The target is Ras suppressor protein 1 (Rsu1), a leucine-rich repeat protein. Its site runs across the repeat strands, where polar side chains such as histidine and glutamate mix with hydrophobic ones, and extends into neighboring loops and the C-terminal tail.

Target sequence: SKSLKKLVEESREKNQPEVDMSDRGISSMLDVNGLFSLAHITQLVLSHNKLTTVPPNVAELKNLEVLNFFNNQIEELPTQISSLQKLKHLNLGMNRLNTLPRGFGSSRLLEVLELTYNNLNEHSLPGNFFYLTTLRALYLSDNDFEILPPDIGKLTKLQILSLRDNDLISLPKEIGELTQLKELHIQGNRLTVLPPELGNLDLTGQKQVFKAENNPWVTPIADQFQLGVSHVFEYIRSETYKYLYGRHMQANPEPPKKNNDKSKKISRKPLAAKNK

The binder is a nanobody of 123 residues, starting from: QGQLVESGGGLVQPGGSLRLSCADAGFTFDLYAMAWYRQAPGKERELVARITWGGRTNYADFVKGRFTISRDNAKSTLYLQMNSLKPEDTAMYYCAATKYTEYDLRPTSYDYWGQGTRVTVSA

The predicted pose of the binder on its target:
């Protein structure tokens, strides 16, 4: 493989818009001489490295549309990440994030945000997070969310929302405002009931995905899942279910116990080394 | 609900051509990166070609310009045009899709896999 120096030189000399520095053992972007001078690049891949931080210098890469930090050890992001105004795709999956920086929601073109396998919860989201109204896909799987903020309903262009393997105890009624949603993944949570407003969505067809297994559903819902997803949606649209839901919420039952075994989360396990 | 179905395999003479298709039966096709993998008997599954959700392609070295991966987002279909086929290309060919934009060559990193379609190139 080419040295990092050679990769930078070739991009500069040939005006190559895409740079792939994946699986290079990089511990700091500042150690890659000339990286931040590549103002022409639109795609930077730094997946499968050993980054613990991202320097503010990332903002110098003004033309980035794709930025990929998948499978690093990143603990925090600089506020300057939001100054990447052409950014459409940001992959931060399999890192060590427990918060997102102030002003993160200022990225005006962001379509895909991958945050799977981090240590985020509902308090990790900055106040303007839900201003990311251009999002088409939001991946929050394998984090520590116990609730999904009602402001999720502001992300009206979402086509994919993945909340797999969190600690969710409820979904807000505003989920029903996501009328473009084609894929909803809520498996592996602590959900007992579904908001009736979820019934506003068309998630049962051949071109849609609804995954909800491994939740402690109340018996009437669990029975419908055994019949199939279309039966679940027919049921939650019914007046019978709206009554049951109202009574369930008034009773305010104690949430199911949280599964405290985090050993299954991939963000806490080393990935298989790509050096093989 | 989120299935990939391959077609287009078969028996062909050396130097011949086949066009493999992979139809998406239920997910948001244009938000997935897709790939073709193959597995010959007794060998590990290997990448043949991949295409990002934005259309950027990458090919395994053994392809040497003989194969072309493409996608038609309107039809939710992935293609592999295989020309100048050799007996070494005999394998089961699999379609795969992943939500990530990175290029991960490990088979277990893809979210969805098809059942495979057999390609046999007779000697």
């Amino acid at each position: 493989s080419k040295s990092l120096k050679k990769l930078v030189e070739e991009s500069r000399e040939k005006n190559q818009p895409e740079v792939d520095m994946s699986d290079r053992g990089i511990s700091s972007m500042l150690d890659v001489n000339g990286l931040f001078s590549l103002a022409h690049i639109t795609q930077l891949v730094l997946s499968h490295n050993k980054l613990t931080t991202v320097p503010p210098n990332v903002a110098e890469l003004k033309n980035l549309e794709v930025l990929n930090f998948f499978n690093n050890q990143i603990e925090e992001l600089p506020t300057q990440i939001s100054s990447l105004q052409k950014l459409k795709h940001l992959n931060l999956g399999m890192n060590r994030l427990n918060t997102l920086p102030r002003g993160f929601g200022s990225s005006r073109l962001l379509e895909v945000l991958e945050l799977t396998y981090n240590n985020l919860n509902e308090h990790s989201l900055p106040g303007n997070f839900f201003y990311l109204t251009t999002l088409r896909a939001l991946y929050l799987s394998d984090n520590d969310f116990e609730i999904l903020p009602p402001d999720i309903g502001k992300l009206t262009k979402l086509q994919i929302l993945s909340l797999r393997d969190n600690d969710l105890i409820s979904l807000p009624k505003e989920i029903g405002e996501l009328t473009q949603l084609k894929e909803l993944h809520i498996q592996g949570n602590r959900l007992t009931v579904l908001p009736p407003e979820l019934g506003n969505l068309d998630l049962t067809g051949q071109k849609q995905v609804f995954k909800a297994e491994n939740n402690p559903w109340v018996t009437p819902i669990a029975d419908q899942f055994q019949l199939g997803v279309s039966h679940v949606f027919e049921y939650i649209r019914s007046e019978t279910y709206k009554y049951l839901y109202g009574r369930h919420m008034q009773a305010n039952p104690e949430p199911p116990k949280k599964n405290n075994d985090k050993s299954k989360k991939i963000s806490r396990k080393p990935l298989a080394a790509k050096n093989k | 609900q989120g299935q990939l179905v391959e077609s287009g395999g078969g028996l062909v003479q050396p130097g011949g051509s086949l066009r493999l298709s992979c139809a998406d039966a239920g997910f948001t096709f244009d938000l997935y990166a897709m790939a073709w993998y193959r597995q010959a008997p007794g060998k590990e599954r290997e990448l043949v070609a991949r295409i990002t959700w934005g259309g950027r392609t990458n090919y395994a070295d053994f392809v040497k310009g003989r194969f072309t991966i493409s996608r038609d987002n309107a039809k939710s279909t992935l293609y592999l045009q295989m020309n100048s086929l050799k007996p070494e290309d005999t394998a089961m060919y699999y379609c795969a899709a992943t939500k990530y934009t990175e290029y991960d060559l490990r088979p277990t990193s893809y979210d969805y896999w098809g059942q495979g379609t057999r390609v046999t190139v007779s000697a």

Every structure and outcome here is a computer prediction, and nothing has been measured at the bench. Numbering is sequential along each chain and follows no antibody scheme.

At the start, the binder's CDR1 lays Thr28 and Leu31 against target Ile160, while its Asp30 forms a salt bridge with target Arg136 and its Tyr32 hydrogen-bonds to target Glu183. Trp53 in CDR2 rests on target His89. In CDR3, Lys99 and Tyr100 meet target Tyr139 and Glu114, respectively. Each variant is made from the best design so far, the working design, and compared with it. All swaps are in the binder.

What does K99L/D104R do in CDR3? The variant ranks lower than the start. Leu99 keeps the lysine's contact with target Tyr139. Where Asp104 only grazes target His48, Arg104 lies against it, forms a salt bridge with target Asp23 and bonds to the backbone of target Lys274. The pose shifts, and these apparently useful contacts do not explain the drop.

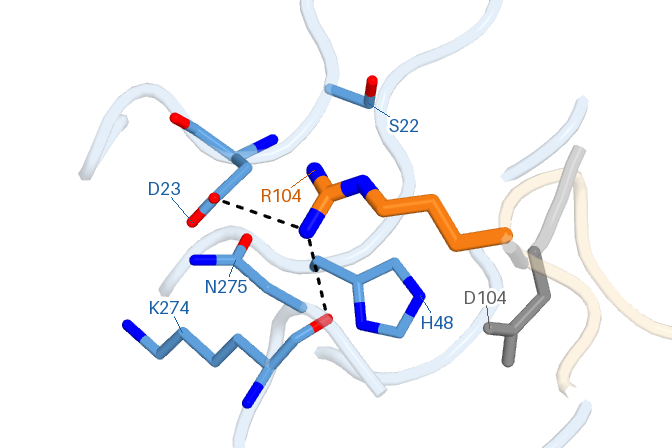
D104R is shown near target Asp23, His48 and Lys274, with the old side chain in gray, the new one in orange and target residues in blue. Only one of the repeated predictions is pictured each time, with dashes for its possible hydrogen bonds; only those that persist from model to model count as bonds in the text.

How do three aromatic swaps, W53Y/E102Y/Y103W, fare? Computed binding stays about the same. Tyr53 keeps the contact with target His89 and adds a hydrogen bond, while Tyr102, like the glutamate before it, only skims the surface. Trp103 reaches target Asp20 and Val45, where Tyr103 has no steady partner. The extra contact brings no net gain, so the start remains the working design.

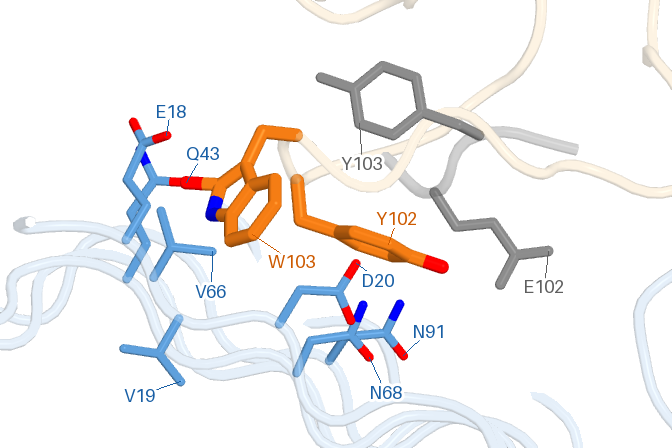
Y103W and E102Y appear near target Asp20, Val66 and Asn68, with the old binder overlaid on the new pose.

And E102Y alone? The ranking is essentially unchanged. The tyrosine hydrogen-bonds to target Gln43 and leans on target Val45, replacing the glutamate's faint contacts. As the pose shifts, however, binder Tyr32 loses its bond to target Glu183, so the gains may be offset elsewhere.

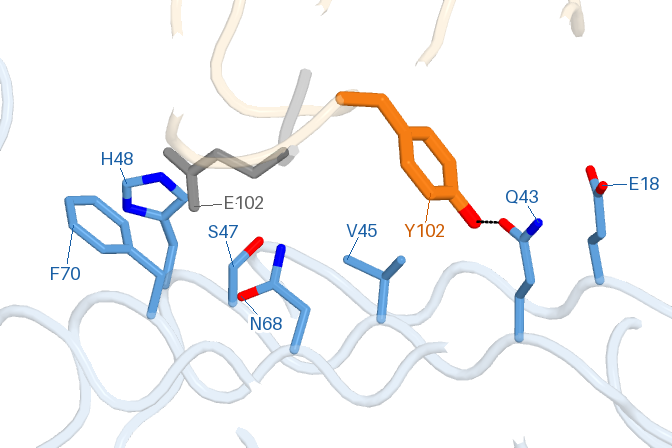
E102Y is shown with target Gln43, Val45 and Asn68.

What follows from W53Y/E102P? The pair is predicted to destabilize the complex. Tyr53 still rests on target His89, but Pro102 has no steady contact. Proline restricts the backbone and may suit this loop position poorly, though the swap is not tried alone.

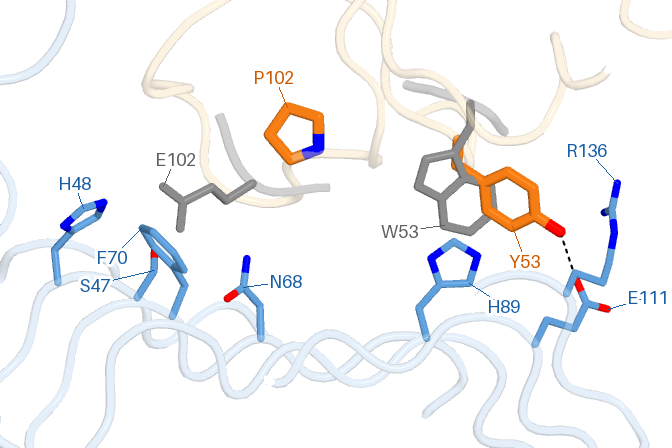
W53Y and E102P appear with target His89, Asn68 and Phe70.

Does W53Y/S109E change the prediction? It ranks about level with the start. Tyr53 adds a hydrogen bond to target His89 and a contact with target Val112. Glu109 just brushes target Leu271, where the serine has no steady contact, and binder Thr28 leaves target Gln159. Either ring seems acceptable at position 53, and neither swap is kept.

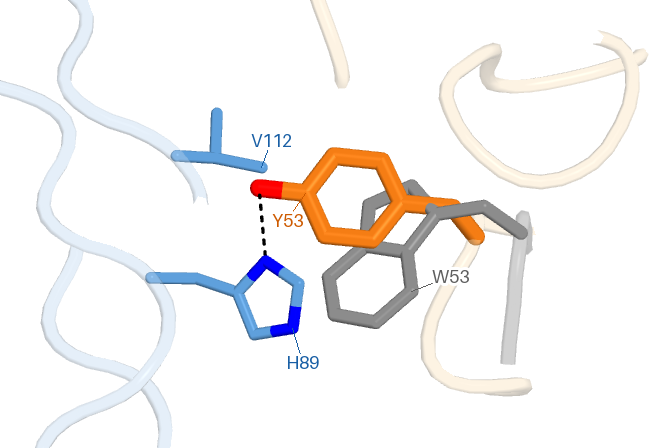
W53Y is shown beside target His89 and Val112.

What about G54E/Y103W/S109E? Computed binding goes up slightly, and this becomes the working design. Binder positions 54 and 109 have no steady partner before or after, and Trp103 gains only glancing contact with target Glu18, Asp20 and Gln43. In the shifted pose, binder Lys99 gains a salt bridge with target Glu114. The benefit may therefore be indirect, and no single swap can take the credit.

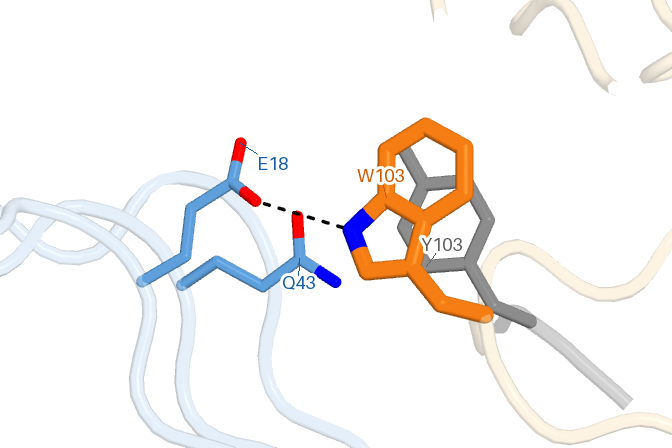
Y103W appears near target Glu18 and Gln43, with the old binder overlaid on the new pose.

What happens with W53Y/E54G/E109S, which reverses two of those swaps? The variant ranks lower and is set aside. Here Tyr53 touches target His89 without the hydrogen bond that Trp53 makes in the working design. Gly54 grazes target Gln43, and Ser109 finds no partner. The lost bond or the lost negative charge could matter, but neither glutamate has a steady contact that would explain it.

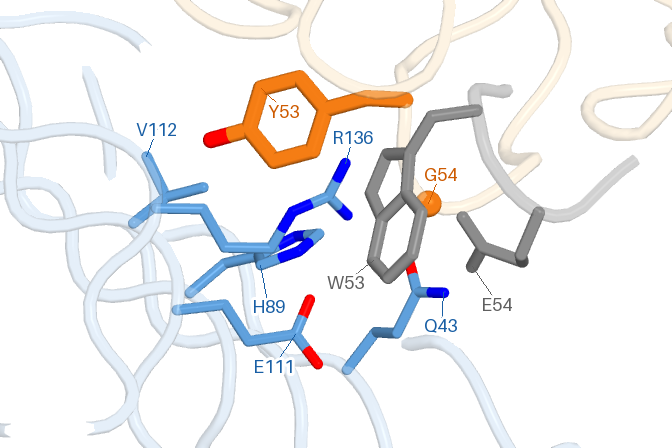
W53Y and E54G are shown with target Gln43, His89 and Val112.

How does E102T/R106E compare? Computed binding goes down. Thr102 settles against target Phe70 and Glu106 forms a salt bridge with target Lys276, both replacing marginal contacts. The pose shifts and binder Gln1 trades partners, but nothing in the contacts clearly accounts for the loss. As with Arg104, a new salt bridge does not guarantee a higher rank.

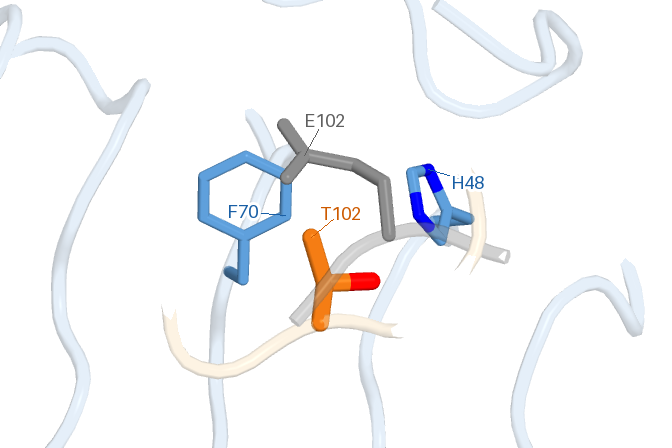
E102T appears near target His48 and Phe70, with the old binder overlaid on the new pose.

What is the effect of W53Y/K99L/R106L? These swaps are predicted to stabilize the complex, and all three enter the working design. Leu99 gives up the lysine's salt bridge with target Glu114 and moves from target Tyr139 to Ile160, a natural match of two aliphatic side chains. Tyr53 lacks the tryptophan's hydrogen bond but touches both target His89 and Val112. Leu106 has no steady partner, where the arginine only brushes target Ala273.

In the new pose, binder Trp103 reaches target Phe70 and Met94, and binder Tyr100 bonds to target Arg164. Covering more hydrophobic surface may explain the gain. Since K99L and W53Y also occur in lower-ranked variants, any benefit from them seems to depend on the accompanying swaps.

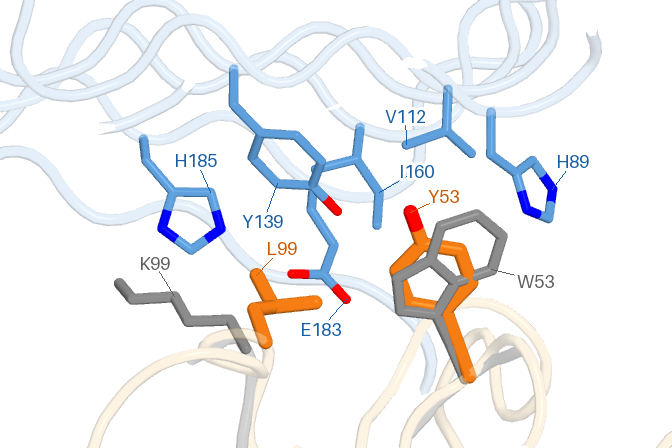
K99L and W53Y are shown with target His89, Val112, Tyr139 and Ile160, with the old binder overlaid on the new pose.

What does the single swap D111W do? It lowers the ranking. Asp111 hardly reaches target Lys211, whereas the tryptophan lies against target His185, Val209 and Lys211. Meanwhile binder Trp103 loses target Met94. That loss, or the removal of a negative charge near a lysine, may outweigh the added contact.

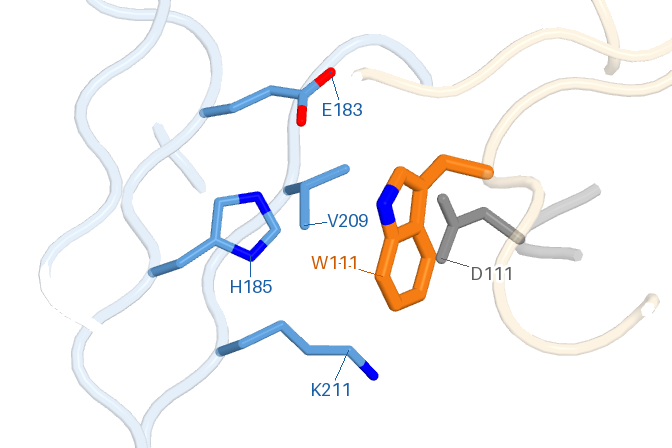
D111W appears among target Glu183, His185, Val209 and Lys211.

Where does F27D/W103P land? It ranks about even with the working design and is not kept. Asp27 forms a salt bridge with target Lys182, where Phe27 makes only faint contacts. Pro103 gives up the tryptophan's whole footprint, including target Phe70, Met94 and Tyr117. A gain in CDR1 may be cancelling a loss in CDR3.

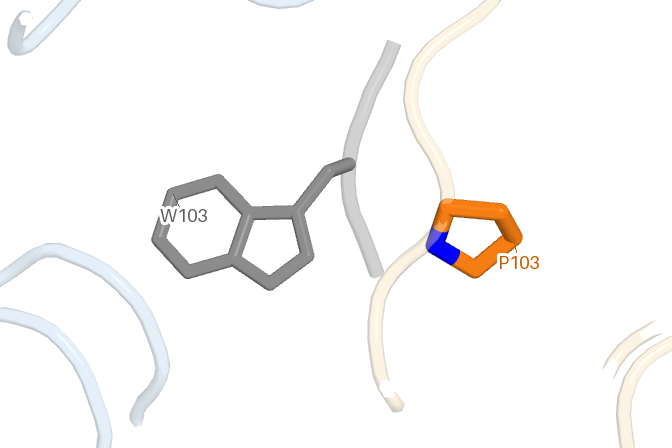
W103P is shown with the old binder overlaid on the new pose and no target residue close enough to draw.

What comes of F27D/Y100W/D104Y/L105D? Computed binding goes up, and the working design takes all four swaps. Asp27 again pairs with target Lys182. Whereas Tyr100 sits against target Arg164 and Arg268, Trp100 covers target Phe70, Met94, Thr116 and Tyr117, taking over much of the patch from binder Trp103. A broad indole ring plausibly suits this largely hydrophobic surface.

Along the target's tail, Tyr104 rests on Pro270, replacing the aspartate's contact with Lys269. Binder Asp105 touches target Leu271 and bonds to the backbone of target Ala272, whereas Leu105 lies against target Arg268. Binder Thr28 also gains contacts as the pose shifts. The improvement belongs to the set as a whole.

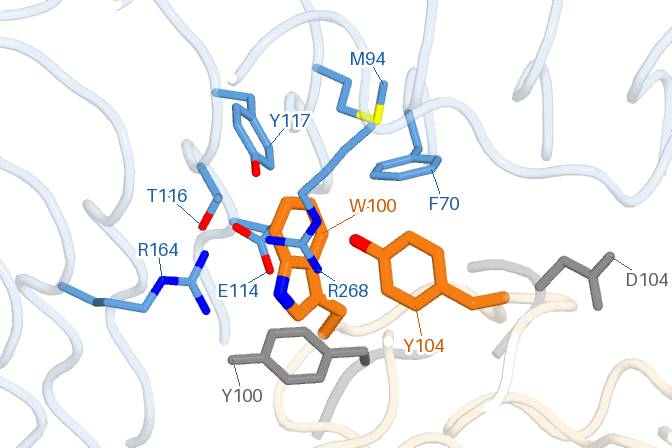
Y100W and D104Y appear with target Phe70, Met94, Tyr117, Arg164 and Arg268.

Does D27F/Y104W/T108S make a difference? Computed binding holds roughly steady, and the working design stays. Phe27 loses the salt bridge with target Lys182, and neighboring binder Thr28 loses contacts too. Trp104 trades target Pro270 for a wider surface that includes target Phe70, Met94 and Leu271, while position 108 still has no steady partner. Again, changes in the two loops may balance.

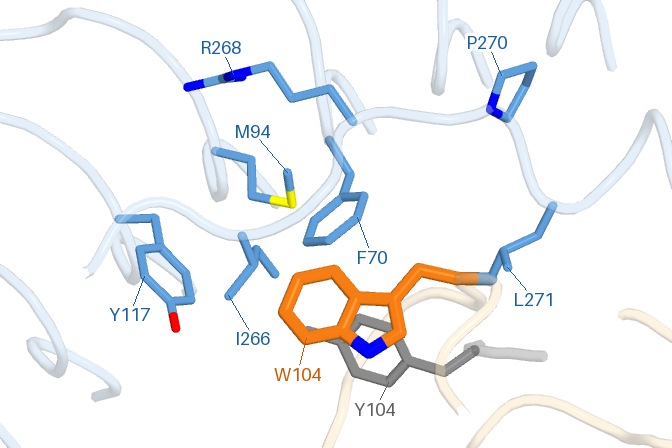
Y104W is shown with target Phe70, Met94, Tyr117, Pro270 and Leu271.

What if D105L alone restores the leucine? The swap is predicted to destabilize the complex, so Asp105 stays. Leucine loses the contact with target Leu271 and the bond to the backbone of target Ala272, leaving only glancing contacts. This isolated comparison favors aspartate, probably because its side chain can accept a hydrogen bond and leucine's cannot.

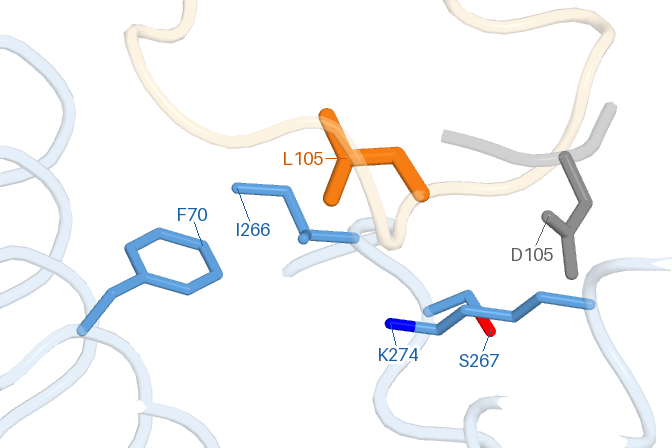
D105L appears near target Phe70, Ile266, Ser267 and Lys274, with the old binder overlaid on the new pose.

How does F62S/W103P/T108S perform? The ranking hardly moves, and the swaps are not kept. Framework position 62 and CDR3 position 108 have no steady target contact either way. Trp103 now only grazes target Pro270, so proline has little contact to lose, presumably because binder Trp100 covers the hydrophobic patch.

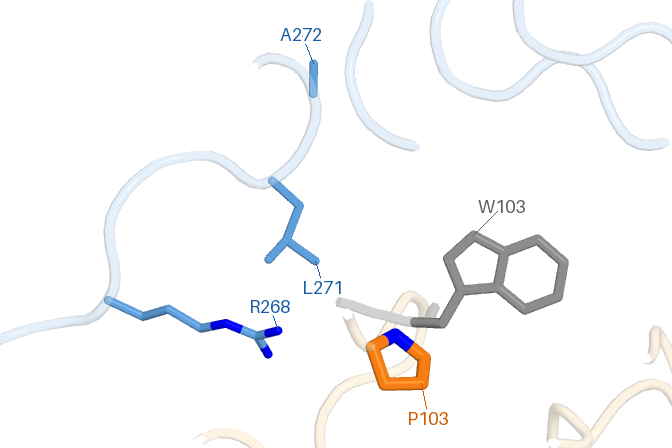
W103P is shown near target Arg268, Leu271 and Ala272.

The best design overall carries F27D/W53Y/G54E/K99L/Y100W/Y103W/D104Y/L105D/R106L/S109E. It ranks far higher than the start, although its interface is predicted with only moderate confidence.

Its sequence is: QGQLVESGGGLVQPGGSLRLSCADAGDTFDLYAMAWYRQAPGKERELVARITYEGRTNYADFVKGRFTISRDNAKSTLYLQMNSLKPEDTAMYYCAATLWTEWYDLPTEYDYWGQGTRVTVSA

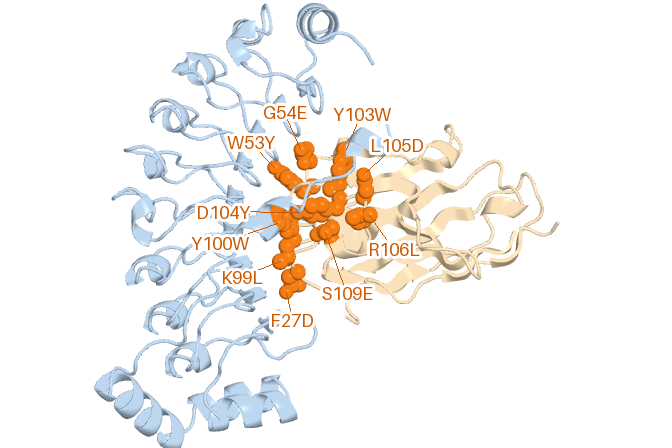
The final complex shows the target in pale blue and the binder in pale orange, with side chains that differ from the start as orange spheres.

Against this target, the predictions favor acidic CDR1 residues facing basic partners: binder Asp27 with target Lys182, and binder Asp30 with target Arg136. Nearby, they favor binder Thr28, Leu31 and Leu99 gathered around target Ile160, with binder Tyr32 and Tyr112 hydrogen-bonding to target Glu183. An aromatic ring at binder position 53 meets target His89, with no clear preference between tyrosine and tryptophan.

In CDR3, they favor a large aromatic over target Phe70, Met94 and Tyr117, supplied here by Trp100, and polar residues at 101 and 102 that bond to target Asn91 and Asn68. A ring at 104 and an aspartate at 105 engage the target's tail. Several of these preferences are inferred from grouped swaps or contacts alone, but single swaps argue directly against leucine at 105 and tryptophan at 111. Proline or threonine at 102, arginine at 104 and glutamate at 106 appear only in lower-ranked combinations and call for caution. Extra contacts alone do not reliably raise computed binding, so weigh each against what the rest of the interface gives up.